The target is Acb1, an anti-CBASS protein from Risingsunvirus risingsun, and the sequence used may cover only one domain of it. The binding site spans strands and neighbouring helices, with charged and nonpolar side chains lying close together.

Target sequence: MGLGYIDVKLDSKQEDDLIRDLTTLGIKALPKGKYHCTVIYDKREELDKPLCDIDPEQVFEAHVVEVKPLGDALVFTMTSKDIYDEFRRLQEAGYQHSFPELLVHMSICYDFSAYDKLKVEQFMGRWIGRNIQFSRESLQPVKY

Starting design, an 88-residue minibinder: GIVVVGENADEESDEELDELLEEFKKEVTPEKLKKYSLEEAKEQLKNLKRLMEVYHKREPYDKEKEKQAAKLYGEVYKRKIKLKLAQQ

Computed backbone of the complex, before any changes:
């Protein structure tokens, strides 16, 4: 078991707004509590304890830049100095991200090819450029 | 009107960047957005994205300026979507 998965969760009120906007447009949202952004993903199985402290109260701001496919998900890509700084802090503590770079992103929905392109574009118009907030950082086991 | 952010915008002084941001604020208002063509909206988005990238990488980092640029980006983006939908 490796304790190398660290994420942050979307602000609860903004999560409500996101779910409402998706649902209004006929897009199946994730369940409440599932909107999050990975800060680091370290697949090493030998990680058996935390390498540093994390603060569940710390707030990380991001802003939405693009809505695009990633795998079978539609995601926000975001820019966030706050999340990048935390990623760097975690790396300095000894975590090793298992991908070449951190892509700051959040999955929005799955099976998006079934949705009308115009509905997706209307959603994009409501969220592109928006400042959103994450907190409740947590360390979790990587699932292999 | 279009506010141009050049390829060398990262070399501008903080004062010059802030003047660009203020110019965008004057050009990205509800009244002026109504007059944008689709092509003008696309061009303004390119320039705003460049400004956002410059503020994002700036030392010292000014989070509030990046947020202001991102908000304007979102307003022009919304106008672009309205124009695309009107062409349907």
């Amino acid at each position: 078991m490796g304790l190398g998965y660290i994420d942050v969760k979307l602000d609860s009120k903004q999560e409500d707004d996101l779910i409402r906007d998706l649902t209004t447009l006929g897009i199946k949202a994730l369940p409440k509590g599932k909107y999050h952004c990975t800060v680091i993903y370290d697949k090493r199985e030998e990680l058996d304890k935390p390498l540093c402290d994390i603060d569940p109260e710390q707030v990380f701001e991001a802003h939405v830049v693009e809505v695009k496919p990633l795998g079978d998900a539609l995601v926000f890509t975001m820019t966030s100095k706050d999340i990048y700084d935390e990623f760097r802090r975690l790396q300095e503590a000894g975590y090793q991200h298992s991908f070449p770079e951190l892509l700051v992103h959040m999955s929005i929905c799955y099976d998006f090819s079934a949705y009308d392109k115009l509905k997706v574009e209307q959603f994009m118009g409501r969220w592109i450029g928006r400042n959103i907030q994450f907190s409740r950082e947590s360390l979790q086991p990587v699932k292999y | 009107g279009i506010v141009v952010v050049g390829e060398n915008a990262d070399e501008e002084s903080d004062e010059e960047l802030d003047e660009l941001l203020e110019e965008f604020k004057k050009e990205v208002t509800p009244e002026k957005l109504k007059k944008y063509s689709l092509e003008e909206a696309k061009e303004q988005l390119k320039n705003l994205k460049r400004l956002m990238e410059v503020y994002h990488k700036r030392e010292p980092y000014d989070k509030e300026k990046e947020k202001q640029a991102a908000k304007l980006y979102g307003e022009v983006y919304k106008r672009k979507i309205k124009l695309k939908l009107a062409q349907q």

The target's strands contribute Glu61, His63, Val65, Glu66 and Thr79. Its helices supply Lys81, Asp82 and a stretch from Leu118 to Gly125, followed by Ile128 in a loop. The binder meets this surface mainly through helix 4.

All structures and outcomes here are computed, not measured, and come from evaluating the interface of a predicted complex. Each candidate is made from and compared with the reference, the best design so far, which is initially the starting design.

## Candidate 1: Ala70Arg

Binder Ala70, in helix 4, rests against target His63. With arginine in its place, predicted affinity falls sharply. The complex cannot be modelled with confidence, so no new contacts can be assigned. A long, charged side chain may simply not fit here.

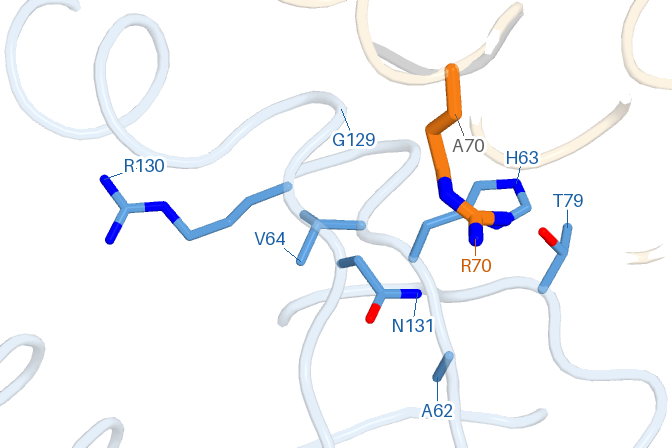
Ala70Arg laid onto the reference pose, with the old side chain gray, the new one orange and target residues, including His63, Thr79 and Gly129, blue. Here and below, any dashes link polar atoms that lie close in one sampled model; the text goes by what most predictions agree on, which may be fewer bonds.

## Candidate 2: Glu53Asp and Lys78Arg

Binder Glu53, in helix 3, has no persistent target contact, and Lys78, in helix 4, only grazes target Gly125. Together the substitutions leave predicted affinity about level, and the reference stays. Arg78 lies against Gly125 and hydrogen-bonds to its backbone, while binder Lys49 reaches target Val65. Either these contacts add little or Asp53 offsets them.

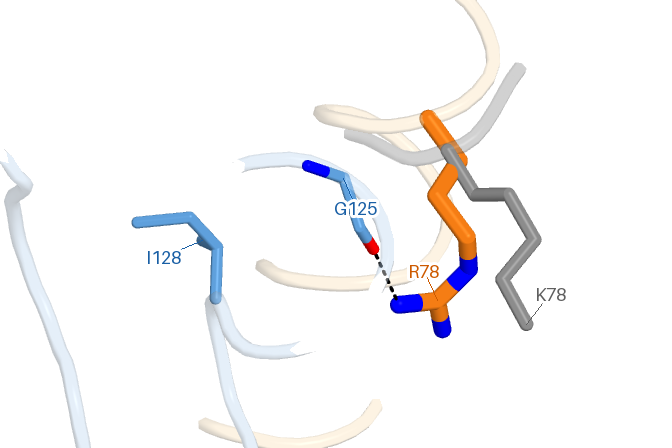
Lys78Arg beside target Gly125 and Ile128.

## Candidate 3: His56Gln and Ala70Asn

Binder His56, in helix 3, touches target Lys81, and Ala70 touches target His63. Changing both brings a large predicted loss. Gln56 sits against target Thr79 instead, Asn70 meets target His63 and Gly129, and binder Lys78 settles onto target Gly125. This candidate alone cannot divide the cost between the substitutions.

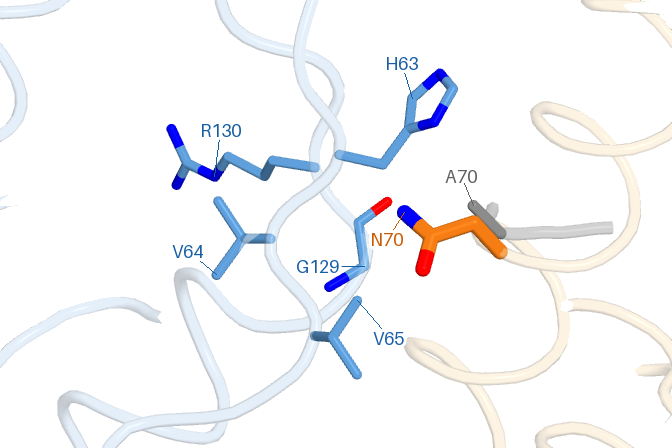
Ala70Asn with target His63, Val64, Val65 and Gly129.

## Candidate 4: Ala70Asn

Here only the binder alanine facing target His63 changes. Predicted affinity falls, though less than in candidate 3. Asn70 again touches target His63 and Gly129, and binder His56 loses target Lys81. A larger, polar side chain probably disturbs the close seating of helix 4, and the milder loss suggests that His56Gln carries a cost of its own.

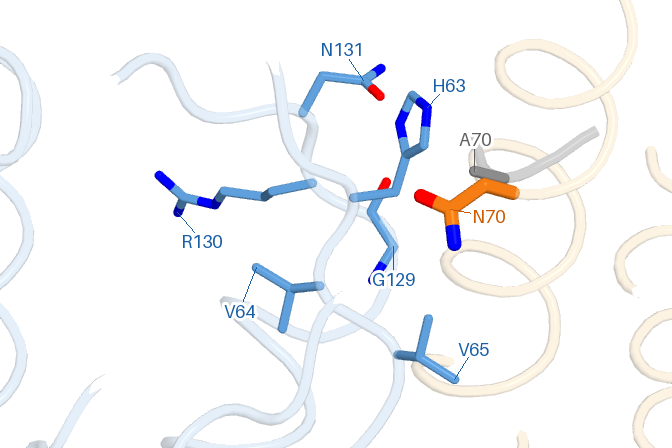
Ala70Asn among target His63, Gly129, Arg130 and Asn131.

## Candidate 5: Glu53Asp

Binder Glu53, which has no lasting partner on the target, is shortened with its charge intact. The result is a predicted loss. Asp53 has no lasting partner either, but binder His56 parts from target Lys81 and binder Glu66 from target His63. The effect may be indirect, since aspartate favors helices less than glutamate does. By comparison, Arg78 appears to compensate for it in candidate 2.

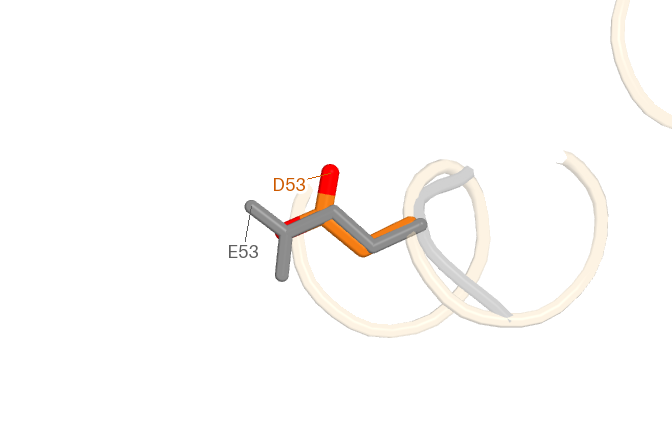
Glu53Asp, with no target residue near enough to be drawn.

## Candidate 6: Lys63Arg and Lys67Arg

In binder helix 4, Lys63 forms a salt bridge with target Asp82, and Lys67 with target Glu61. With arginine at both positions, predicted affinity rises sharply, and this candidate becomes the reference.

Arg63 bridges to Glu61 as well as Asp82, Arg67 keeps the bridge to Glu61, and both lie against that glutamate. Elsewhere, binder Lys49 touches target Val65 and pairs with target Glu66, and binder Tyr73 hydrogen-bonds to the Val65 backbone. Arginine's broad guanidinium group likely spans these neighbouring carboxylates better than lysine's amine, although the gain cannot be assigned to either substitution alone.

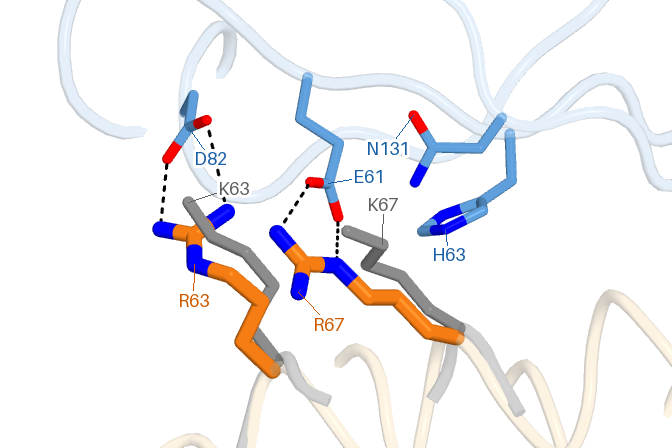
Lys63Arg and Lys67Arg with target Glu61, His63, Asp82 and Asn131.

## Candidate 7: His56Gln

In the new reference, binder His56 lies against target Thr79 and Ser80. Glutamine here lowers predicted affinity. It hydrogen-bonds to Thr79 and touches target Lys81, but binder Glu66 loses its own hydrogen bond to Thr79, and binder Lys49 loses its salt bridge to target Glu66. The new bond seems to come at the expense of existing ones.

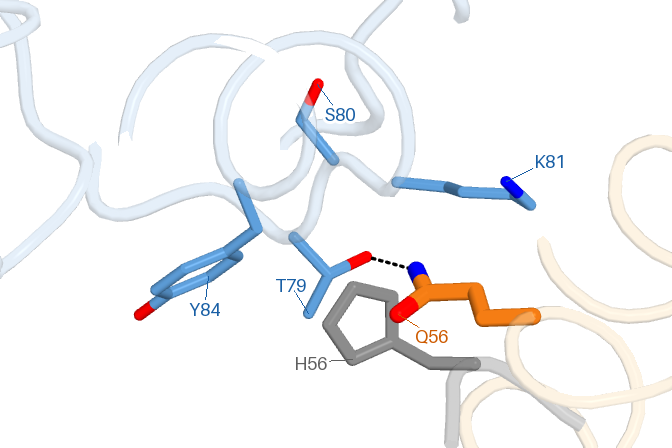
His56Gln near target Thr79, Ser80, Lys81 and Tyr84.

## Candidate 8: Tyr73Ala and Lys78Arg

Binder Tyr73 covers target Val65 and Ile128 and hydrogen-bonds to the Val65 backbone, while Lys78 brushes target Gly125. The pair gives a predicted loss.

Ala73 makes no stable contact, whereas Arg78 hydrogen-bonds to the target backbone at Gly125 and Ile128. Binder Arg67 shifts its packing from target Glu61 to His63, and binder Ile81 gains target Gln122. Binder His56 and Tyr77 lose target Thr79 and Met124, respectively. Removal of the aromatic ring is the likelier cause, but it is not tested separately.

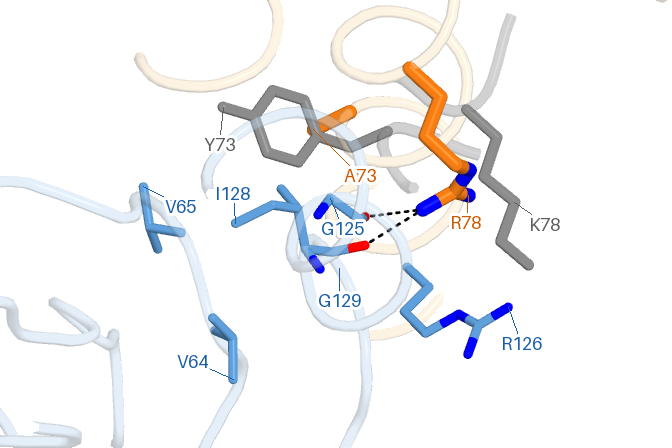
Tyr73Ala and Lys78Arg with target Val65, Gly125 and Ile128.

## Candidate 9: Ala70Asn

Binder Ala70, still against target His63, becomes asparagine in the presence of Arg63 and Arg67. Predicted affinity falls in this setting too. Asn70 adds target Gly129, and binder Met52 and Arg67 reach target Val65 and His63, respectively. However, Val65 loses its contact with binder Lys49 and its hydrogen bond with binder Tyr73. Extra bulk at position 70 again seems to unsettle contacts elsewhere.

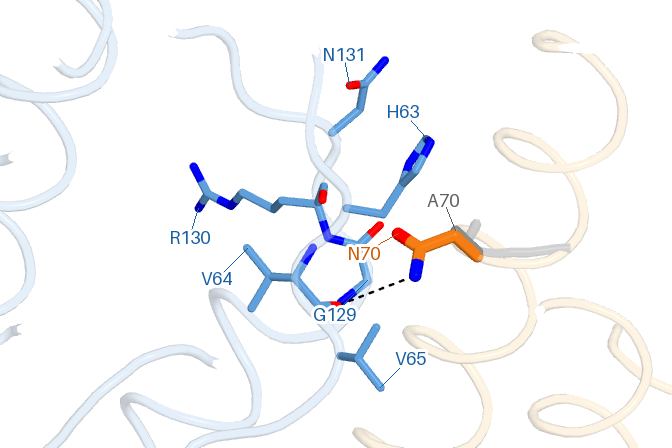
Ala70Asn next to target His63, Val65 and Gly129.

## Candidate 10: Arg63Lys and Tyr77Trp

Binder Arg63 bridges target Glu61 and Asp82, and Tyr77 nestles against target Met124, Gly125 and Ile128. A large predicted loss follows, with no reliable placement of the binder. Lysine may weaken the charge pairing, and tryptophan may be too bulky, but the effects cannot be separated.

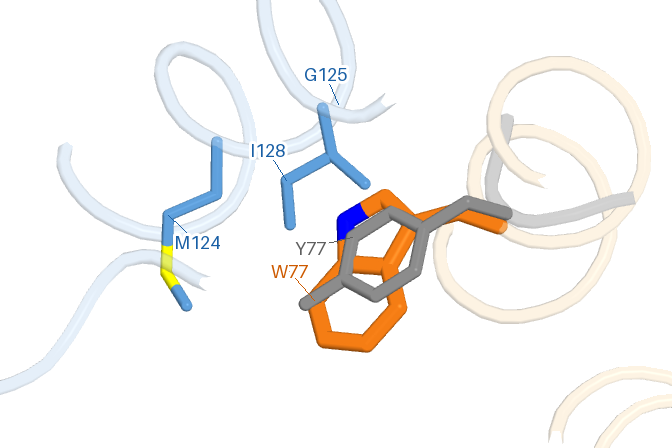
Tyr77Trp with target Met124, Gly125 and Ile128.

## Candidate 11: Arg67Asn

Binder Arg67 lies along target Glu61 and forms a salt bridge with it. On substitution with asparagine, predicted affinity falls steeply. Asn67 holds no consistent contact, and binder Arg63 no longer packs against Glu61. The short, neutral amide probably lacks the reach and charge that this acidic patch calls for.

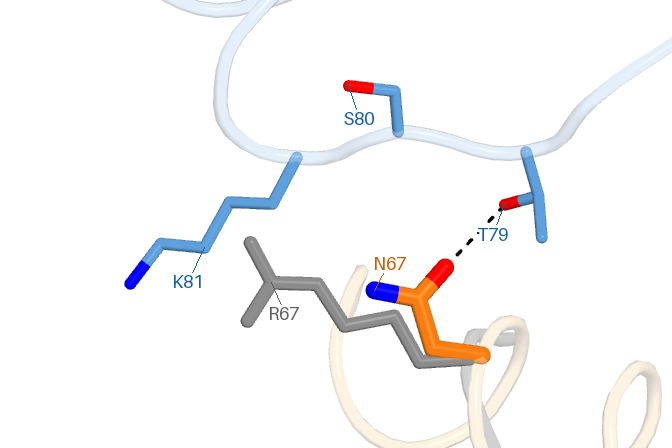
Arg67Asn, with the old binder laid onto the new pose and target Thr79, Ser80 and Lys81 drawn.

## Candidate 12: His56Leu and Tyr61Glu

Binder His56 touches target Thr79 and Ser80, and Tyr61, in the loop before helix 4, leans on target Lys81. The predicted loss is large, and the binding geometry is too uncertain to read contacts from. Both substitutions remove a ring, which may cost packing that a negative charge near Lys81 cannot replace.

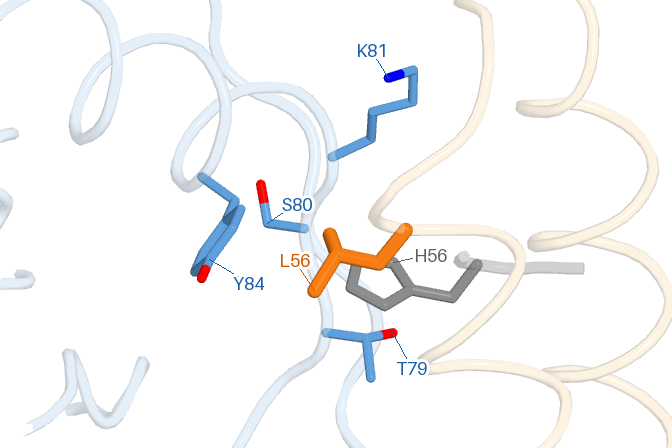
His56Leu alongside target Thr79, Ser80, Lys81 and Tyr84.

## Candidate 13: Tyr61His and Leu85Met

These substitutions lie at opposite ends of the interface, where binder Tyr61 meets target Lys81 and binder Leu85 meets target Leu118. Predicted affinity falls far below the reference. No trustworthy pose emerges, so contacts cannot explain the result or single out either change.

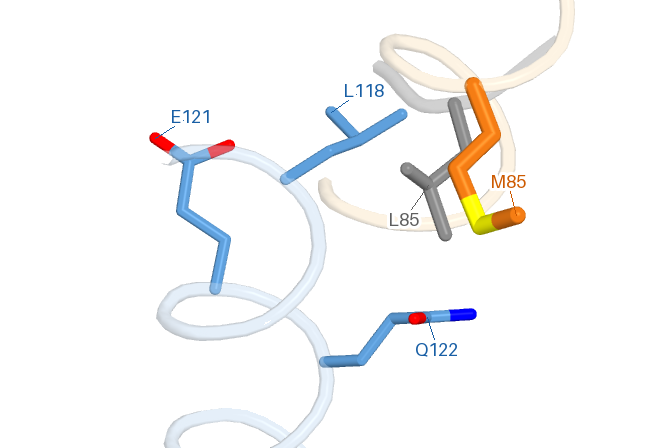
Leu85Met with target Leu118, Glu121 and Gln122.

## Candidate 14: His56Ile and Gly74Ser

Binder His56 rests on target Thr79 and Ser80, while Gly74, in helix 4, skims target Ile128 and Gly129. This combination produces a large predicted loss.

The binder shifts, with Ile56 on target Lys81 and Ser74 only lightly touching the surface. Binder Tyr73 and Tyr77 now engage target Glu66, binder Lys49 loses target Val65 and Glu66, and binder Arg63 stops packing against target Glu61. Either the branched isoleucine or the added bulk at position 74 could drive the movement.

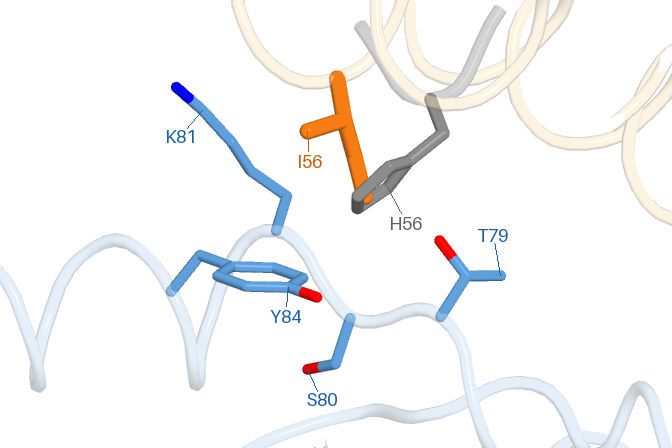
His56Ile near target Thr79, Ser80, Lys81 and Tyr84.

## Candidate 15: Ile81Val

Binder Ile81, late in helix 4, sits against target Glu121. Trimming it to valine gives a predicted gain, and the substitution joins Arg63 and Arg67 in the reference. Val81 keeps Glu121 and adds target Gly125, while binder Lys84 now packs against Glu121 as well as pairing with it. The smaller side chain may let the helices sit closer together.

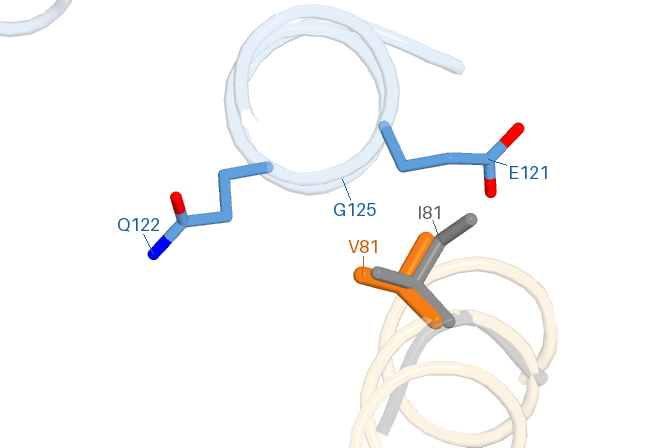
Ile81Val facing target Glu121, Gln122 and Gly125.

## Candidate 16: Lys84Ser

Binder Lys84 lies against target Glu121 and forms a salt bridge with it. With serine, predicted affinity is essentially unchanged, and the reference keeps lysine. Ser84 hydrogen-bonds to Glu121, which suggests that a neutral polar partner can stand in for the charge here.

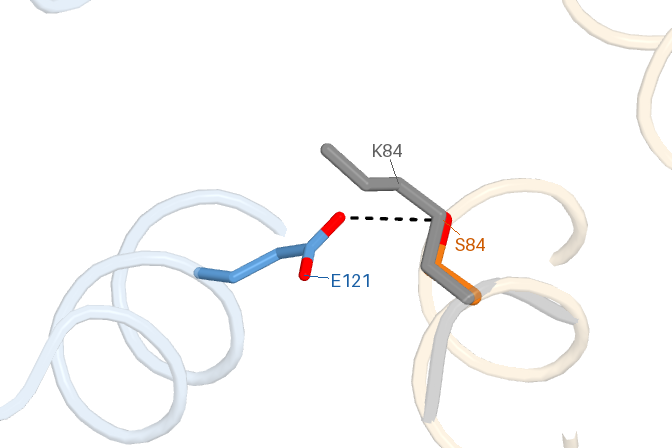
Lys84Ser beside target Glu121.

## The final design

The best design is candidate 15, which carries Lys63Arg, Lys67Arg and Ile81Val. Its predicted affinity is far above that of the starting design, and its interface is modelled with confidence.

Final sequence: GIVVVGENADEESDEELDELLEEFKKEVTPEKLKKYSLEEAKEQLKNLKRLMEVYHKREPYDREKERQAAKLYGEVYKRKVKLKLAQQ

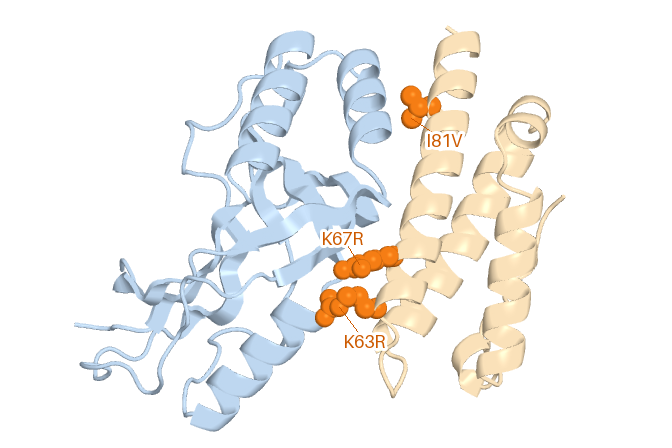
The final complex, with the target pale blue, the binder pale orange and the side chains from Lys63Arg, Lys67Arg and Ile81Val as orange spheres.

## What the target wants

The predictions favor long, positively charged side chains at binder positions 63 and 67, facing target Glu61 and Asp82, with paired arginines the best combination tried. Further along helix 4, they favor a small residue at 70 against target His63, and valine over isoleucine at 81 against target Glu121 and Gly125. At binder position 84, lysine and serine serve about equally as partners for Glu121.

Binder Tyr73 and Tyr77 cover the nonpolar surface of target Val65, Met124 and Ile128. Binder His56 and Tyr61 cover target Thr79 to Lys81, binder Leu85 meets target Leu118, and binder Lys49 pairs with target Glu66. The models support keeping these residues, though only His56 is changed in isolation and Lys49 is never varied.

The predictions argue against added bulk at binder position 70, a short neutral residue at 67, glutamine at 56 and aspartate on its own at 53. They also give little reason to pursue a new contact that displaces established ones elsewhere in the interface.